# Side-chain changes in a minibinder for an integrase DNA-binding domain-containing protein

The target was an integrase DNA-binding domain-containing protein from Coriobacteriia.

Target sequence, possibly a single domain of the protein: MSILEEVLMEEYDRSLRISRAMEAENDSLPRGSVRKRMIGGRPYYYLQYRDGVHVKSEYVKAVDVDSVAQGIARRKENEAALKEQAKSRRQIVKALGRGYVDEHSRA

Starting minibinder sequence: SREEAIQKAIRLLKNVYKYMVKNGIGSKKLLSAVQKAIRMIEKDPTKETYAAVLREIALWAKEDADSMPKSVVQTFAEILTILKKLAQ

Backbone model:
Amino acid sequence: MSILEEVLMEEYDRSLRISRAMEAENDSLPRGSVRKRMIGGRPYYYLQYRDGVHVKSEYVKAVDVDSVAQGIARRKENEAALKEQAKSRRQIVKALGRGYVDEHSRA
Amino acid sequence: SREEAIQKAIRLLKNVYKYMVKNGIGSKKLLSAVQKAIRMIEKDPTKETYAAVLREIALWAKEDADSMPKSVVQTFAEILTILKKLAQ
């Protein structure tokens, strides 16, 4: 294995490990958006998200709003990073060949 | 020494760039990656810089390898060996 191939395989394996970690984190992070409704002059907050063909809305306590919003933002960051990692891995497969990558991947 | 390795990597990158341009060797992506590597290393010689440069150089050198003289590919192999040590 040349140094070129070694460097690229190390990067491919690292990308897989990072992607798996982000996917696992996203399993516990909220998706959708927090919606504010004024009822009787008081604010109430709901997490609105799509579940298949249905849109669901779940009450969010005021004290939890910031945490839920941060989780949504984190999930979006992970989704963007996952796409970039997948793009990087496709470039590496193009450079090395699918058969080579499948034979040498340790991730 | 570490400073000697940094200066050797820069020298090899500059020399291979000049050779490739003079002789019409390498893709625009590889040439761009080499120029960017020189600028990044000279501006910010950190482990993070070497790791980023290492990946981009390896990718485009591998993509171009079959269309370049073996001496040029060997020069990239030497550069990557140095950069890998600097990134550790």

All structures and effects on binding described here were computed, not measured.

(1) The first candidate made the changes R55K and L59I in binder helix 3 and A77L in helix 4. The result was a predicted loss against the starting design, which remained the template, the best design so far. Neither design could be placed reliably on the target, so no contacts explained the difference.

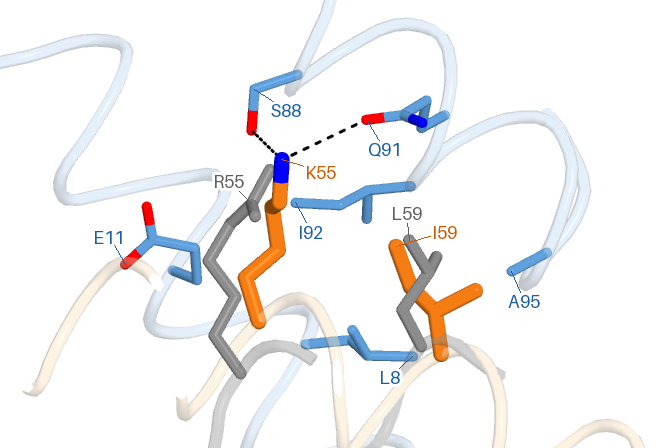
R55K and L59I with target Leu8, Glu11 and Gln91, showing old side chains in gray, new ones in orange and target residues in blue. Dashes in these pictures mark polar contacts in a single prediction; the text goes by what most predictions agree on, which may be fewer bonds.

(2) K62L in helix 3, with L80F and K84I in helix 4, gave a predicted loss. Two positive charges gave way to hydrophobic side chains and a leucine became aromatic, but the greasier surface found no definite site on the target.

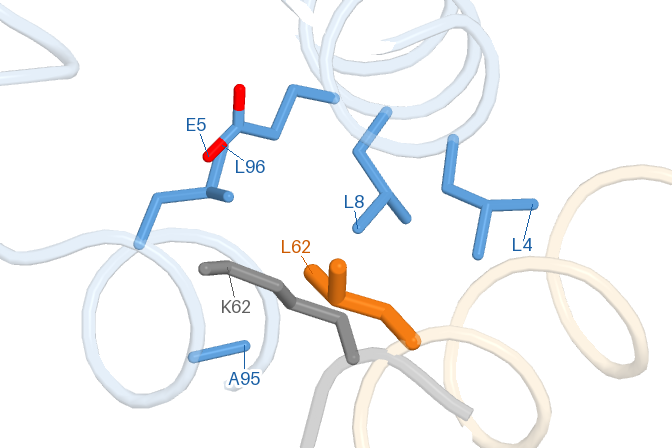
K62L with target Leu4, Glu5, Leu8, Ala95 and Leu96.

(3) Combining R55N, K62Y and A77V also brought a predicted loss. Helix 3 traded two long, positive side chains for neutral ones, and helix 4 gained a little bulk. The binder's placement stayed uncertain.

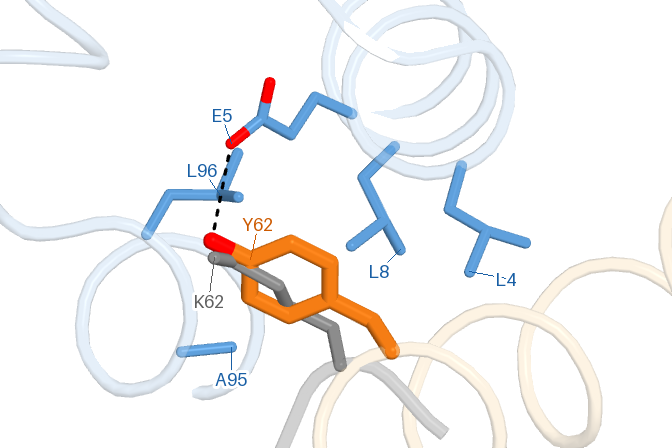
K62Y beside target Leu4, Glu5 and Leu8.

(4) K8T in helix 1 came with F76L and T81I in helix 4, for a predicted loss. These changes removed a charge, an aromatic ring and a hydroxyl group, respectively, and left no dependable interface to interpret.

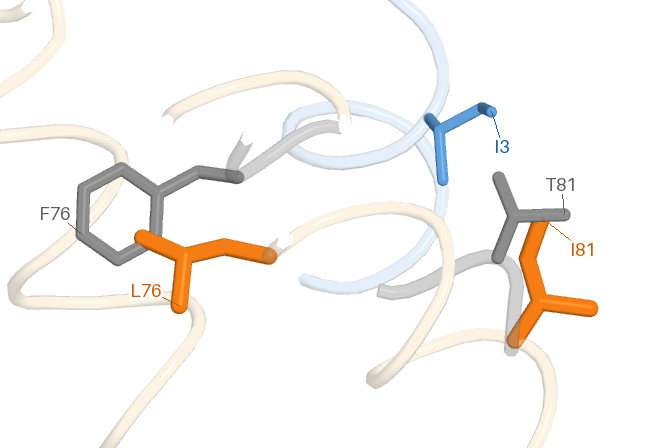
T81I and F76L with target Ile3.

(5) With K62N, A77S and T81I, the prediction was again a loss. Position 62 lost its charge, 77 became more polar and 81 more hydrophobic, while the binding geometry remained unresolved.

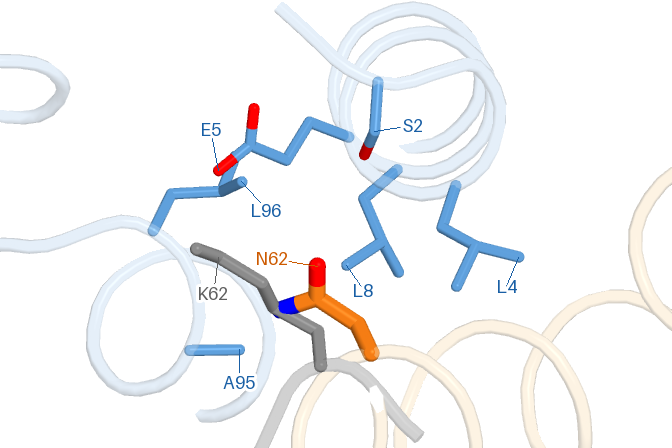
K62N with target Glu5, Leu8, Ala95 and Leu96.

(6) A58F in helix 3, together with L80W and K84N, led to a predicted loss. Large aromatic rings can bury much surface where there is room for them, but this candidate had no well-defined fit.

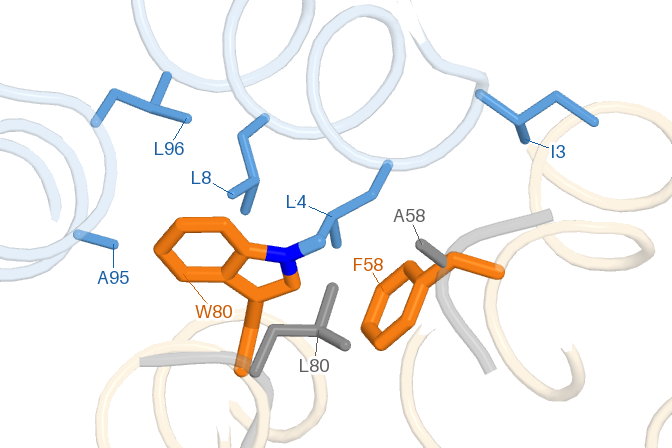
L80W and A58F with target Ile3, Leu4 and Leu8, the old binder overlaid on the new pose.

(7) The changes A58V, E63A and T81V produced a predicted loss. All three made helices 3 and 4 more hydrophobic using modest side chains, and the binder still did not settle against the target.

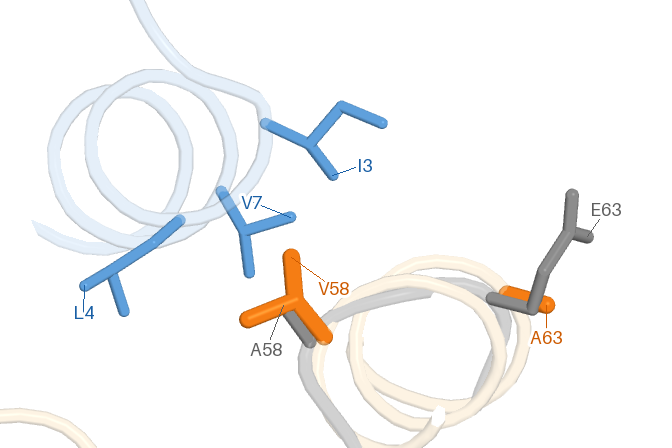
A58V and E63A with target Ile3, Leu4 and Val7, the old binder overlaid on the new pose.

(8) R55E, L59V and L80Y amounted to a predicted loss. The charge at 55 was reversed, 59 shortened and 80 made aromatic. Without a trustworthy complex, the cause remained open.

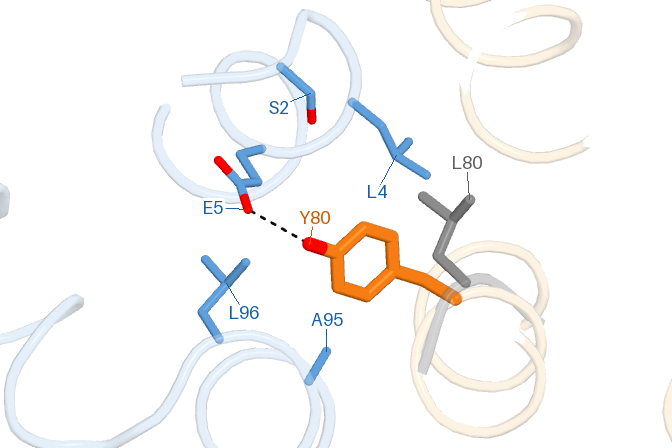
L80Y with target Leu4, Glu5 and Leu96, the old binder superimposed on the new pose.

(9) R55Q, L59T and E63D, all in helix 3, returned a predicted loss, leaving the starting design as the template. Threonine and aspartate favor helices less than the residues they replaced, which may have contributed, but there were no reliable contacts to compare.

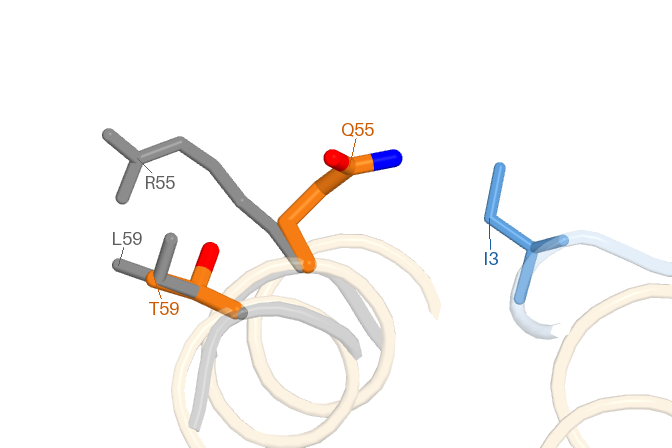
R55Q and L59T with target Ile3, the old binder superimposed on the new pose.

(10) L54A, R55V and L59K, again in helix 3, gave a large predicted gain, and this candidate became the template. Where its predecessor had no clear placement, it formed a defined interface. Binder Val55 rested against target Glu11, binder Lys59 lay along target Gln91 and hydrogen-bonded to it, and binder Ala54 just grazed target Val7. Smaller side chains at 54 and 55 may have let the helix approach more closely, though no single change could be credited.

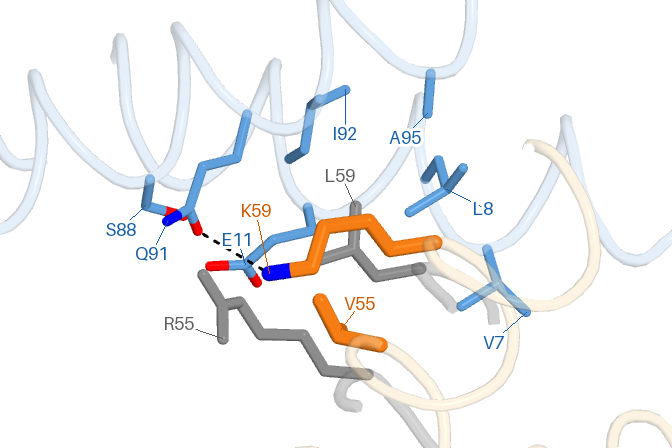
R55V and L59K with target Val7, Leu8, Glu11 and Gln91.

(11) On the new template, A58I, K59V and K84H caused a large predicted loss. Binder Ala58 had nestled against target Val7 and Leu8, binder Lys59 had bonded to target Gln91, and binder Lys84 had formed salt bridges with target Glu6 and Glu10. The candidate no longer had a reliable placement. Crowding at 58 and removal of the charge at 84 were both plausible causes, since histidine is shorter than lysine and mostly neutral.

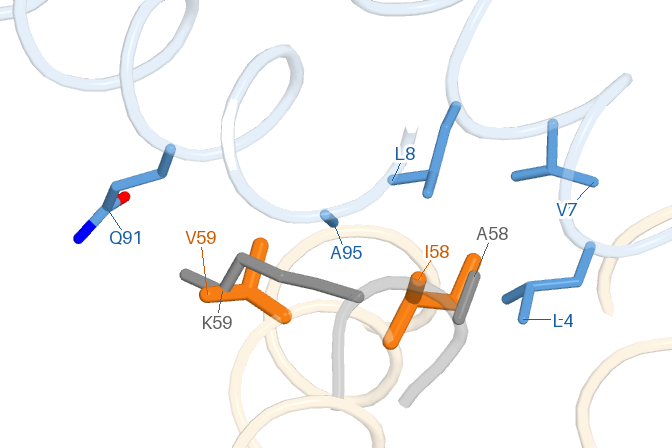
A58I and K59V with target Val7, Leu8 and Gln91.

(12) A58F, K59Y and K84L altered the same positions, and a large predicted loss followed. The defined interface again disappeared. Phenylalanine may have been too big for the space beside target Val7 and Leu8, and leucine at 84 had no charge to pair with the target's glutamates.

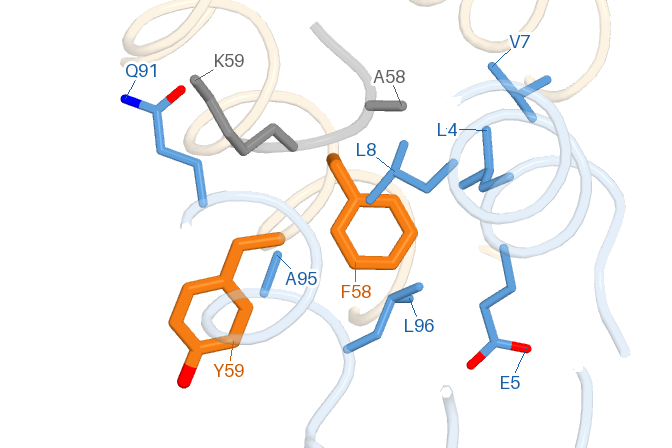
A58F and K59Y with target Val7, Leu8, Gln91 and Ala95.

(13) A51H, K59L and E63F yielded a predicted gain and were carried forward into the template. In helix 3, Ala51 had made no consistent contact, whereas His51 hydrogen-bonded to target Glu11 and leaned on target Arg14. Returning 59 to leucine gave up the hydrogen bond to target Gln91 but kept the packing there and added target Leu8. Binder Phe63 met target Lys94 and Ala95 as the glutamate had, with a broader nonpolar surface. The binder's unchanged Lys62 also went from simply touching target Glu5 to forming a salt bridge with it. Any of these differences could have contributed.

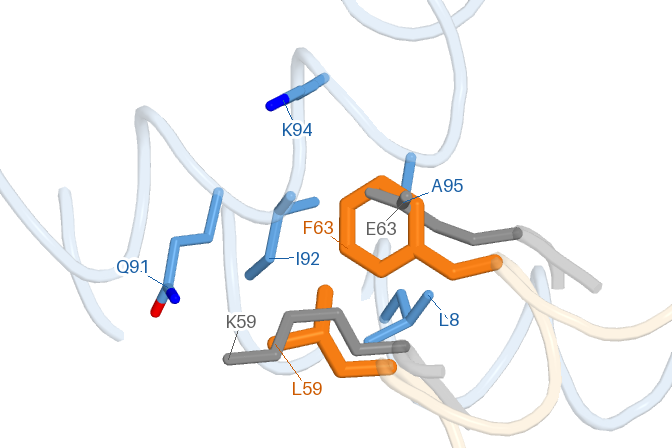
K59L and E63F with target Leu8, Gln91, Lys94 and Ala95.

(14) A54I, L59M and K62R resulted in a predicted loss. Binder Ile54 reached target Val7 and Glu11, while binder Met59 kept target Gln91 but exchanged Leu8 for Ala95. Arg62 preserved the salt bridge to target Glu5, yet lay against target Leu4 instead of Leu8, Ala95 and Leu96. Despite some new packing elsewhere, binder Ala58 lost target Val7, binder Leu80 lost target Leu4, and binder Lys84 lost its bridge to target Glu6. This suggested that even conservative changes, combined with added bulk, could shift the whole interface.

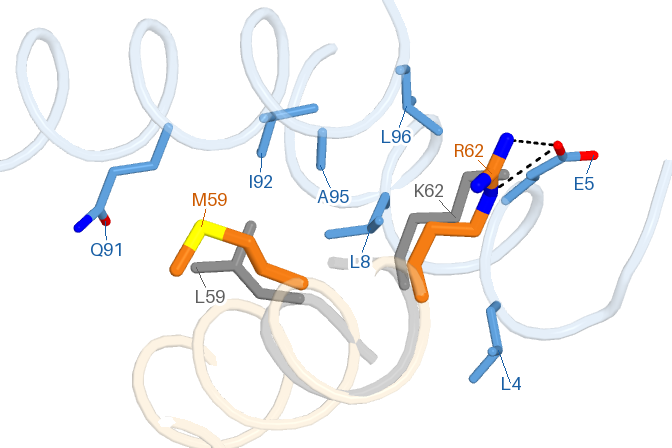
K62R and L59M with target Leu4, Glu5, Leu8, Gln91 and Ala95.

(15) For A54L, A77I and T81G, a loss was predicted. Binder Leu54 and Ile77 pressed against target Val7 and Ile3, respectively, which the alanines had only brushed, and Gly81 skimmed target Ile3 as threonine had. The contacts did not explain the loss, although glycine may have destabilized helix 4.

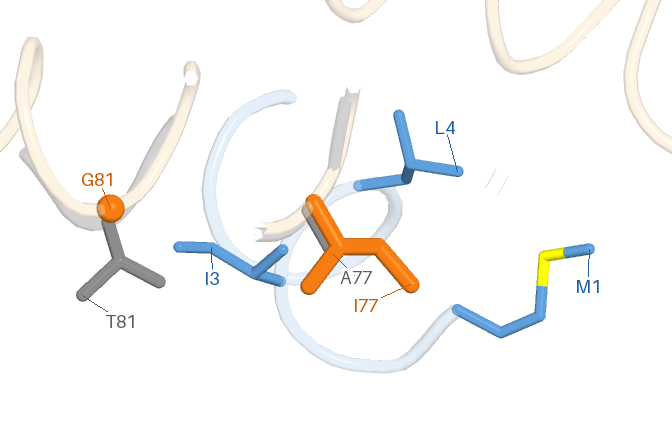
A77I and T81G with target Met1, Ile3 and Leu4.

(16) A58G, L59V and K62F brought a large predicted loss. Without alanine's methyl group, binder Gly58 left target Val7 and scarcely reached Leu8. Val59 traded target Leu8 for Ala95. Phe62 still touched target Glu5, Ala95 and Leu96, but lost both the salt bridge and the contact with Leu8. Binder His51 and Val55 shifted partners, and Phe63 parted from target Lys94. All three changed positions had loosened their hold on target Leu8, a likely contributor alongside the missing charge.

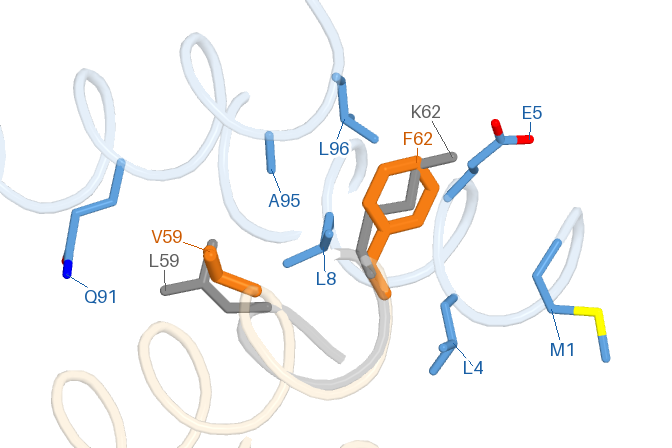
K62F and L59V with target Glu5, Leu8, Ala95 and Leu96.

(17) H51N, L59R and K84R ended in a large predicted loss, with no dependable placement. Asparagine may not have reproduced histidine's contacts with target Glu11 and Arg14, and Arg59 put a charge where leucine had covered target Leu8. Arg84 kept the charge that had paired with target Glu6 and Glu10, but in a different shape. These effects could not be separated.

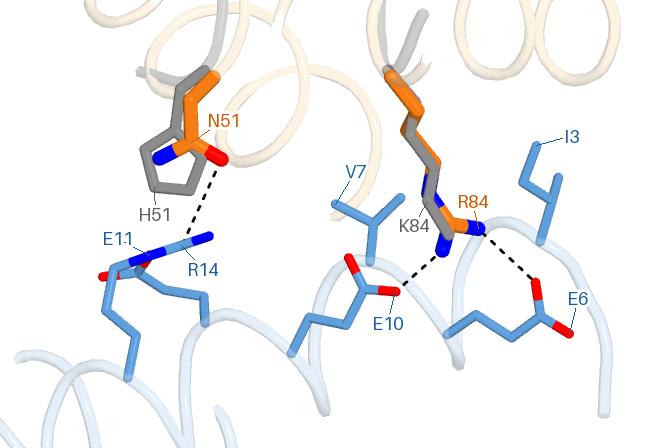
K84R and H51N with target Glu6, Glu10, Glu11 and Arg14.

Candidate 13 was the best design overall, with a confidently modelled interface and a large predicted gain over the start. It differed from the starting design by A51H, L54A, R55V and E63F.

Final minibinder sequence: SREEAIQKAIRLLKNVYKYMVKNGIGSKKLLSAVQKAIRMIEKDPTKETYHAVAVEIALWAKFDADSMPKSVVQTFAEILTILKKLAQ

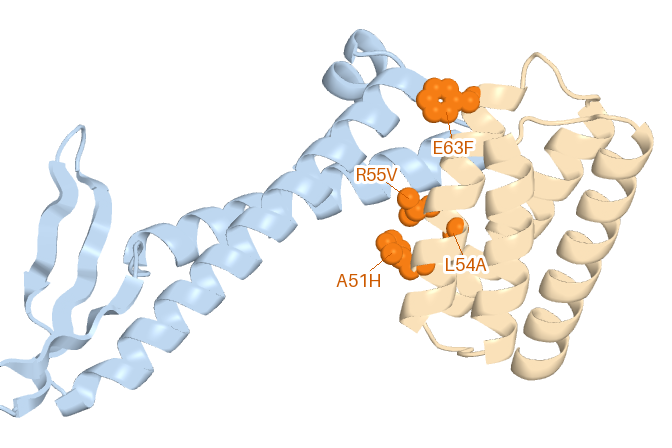
The whole final complex, with the target in pale blue, the binder in pale orange and side chains that differ from the start as orange spheres.

The predictions favored a binder whose helices 3 and 4 covered a hydrophobic patch on the target's helices and paired with the glutamates beside it. At the center, they favored a small Ala58 against target Val7 and Leu8. Around it were nonpolar binder side chains: Val55 on target Glu11, Leu59 on target Leu8 and Gln91, Phe63 on target Lys94 and Ala95, and Leu80 on target Ile3 and Leu4. The favored polar partners were binder His51 for target Glu11, binder Lys84 for target Glu6 and Glu10, and binder Lys62 for target Glu5, with that last lysine also covering target Leu8, Ala95 and Leu96.

Because changes always came in groups, the lessons on what to avoid were inferences. The predictions went against candidates that enlarged or removed the side chain at 58, replaced Lys62 or Lys84 even with arginine, or added bulk at the lightly contacting Ala54 and Ala77. A close fit with matched charges appeared to matter more than extra hydrophobic surface.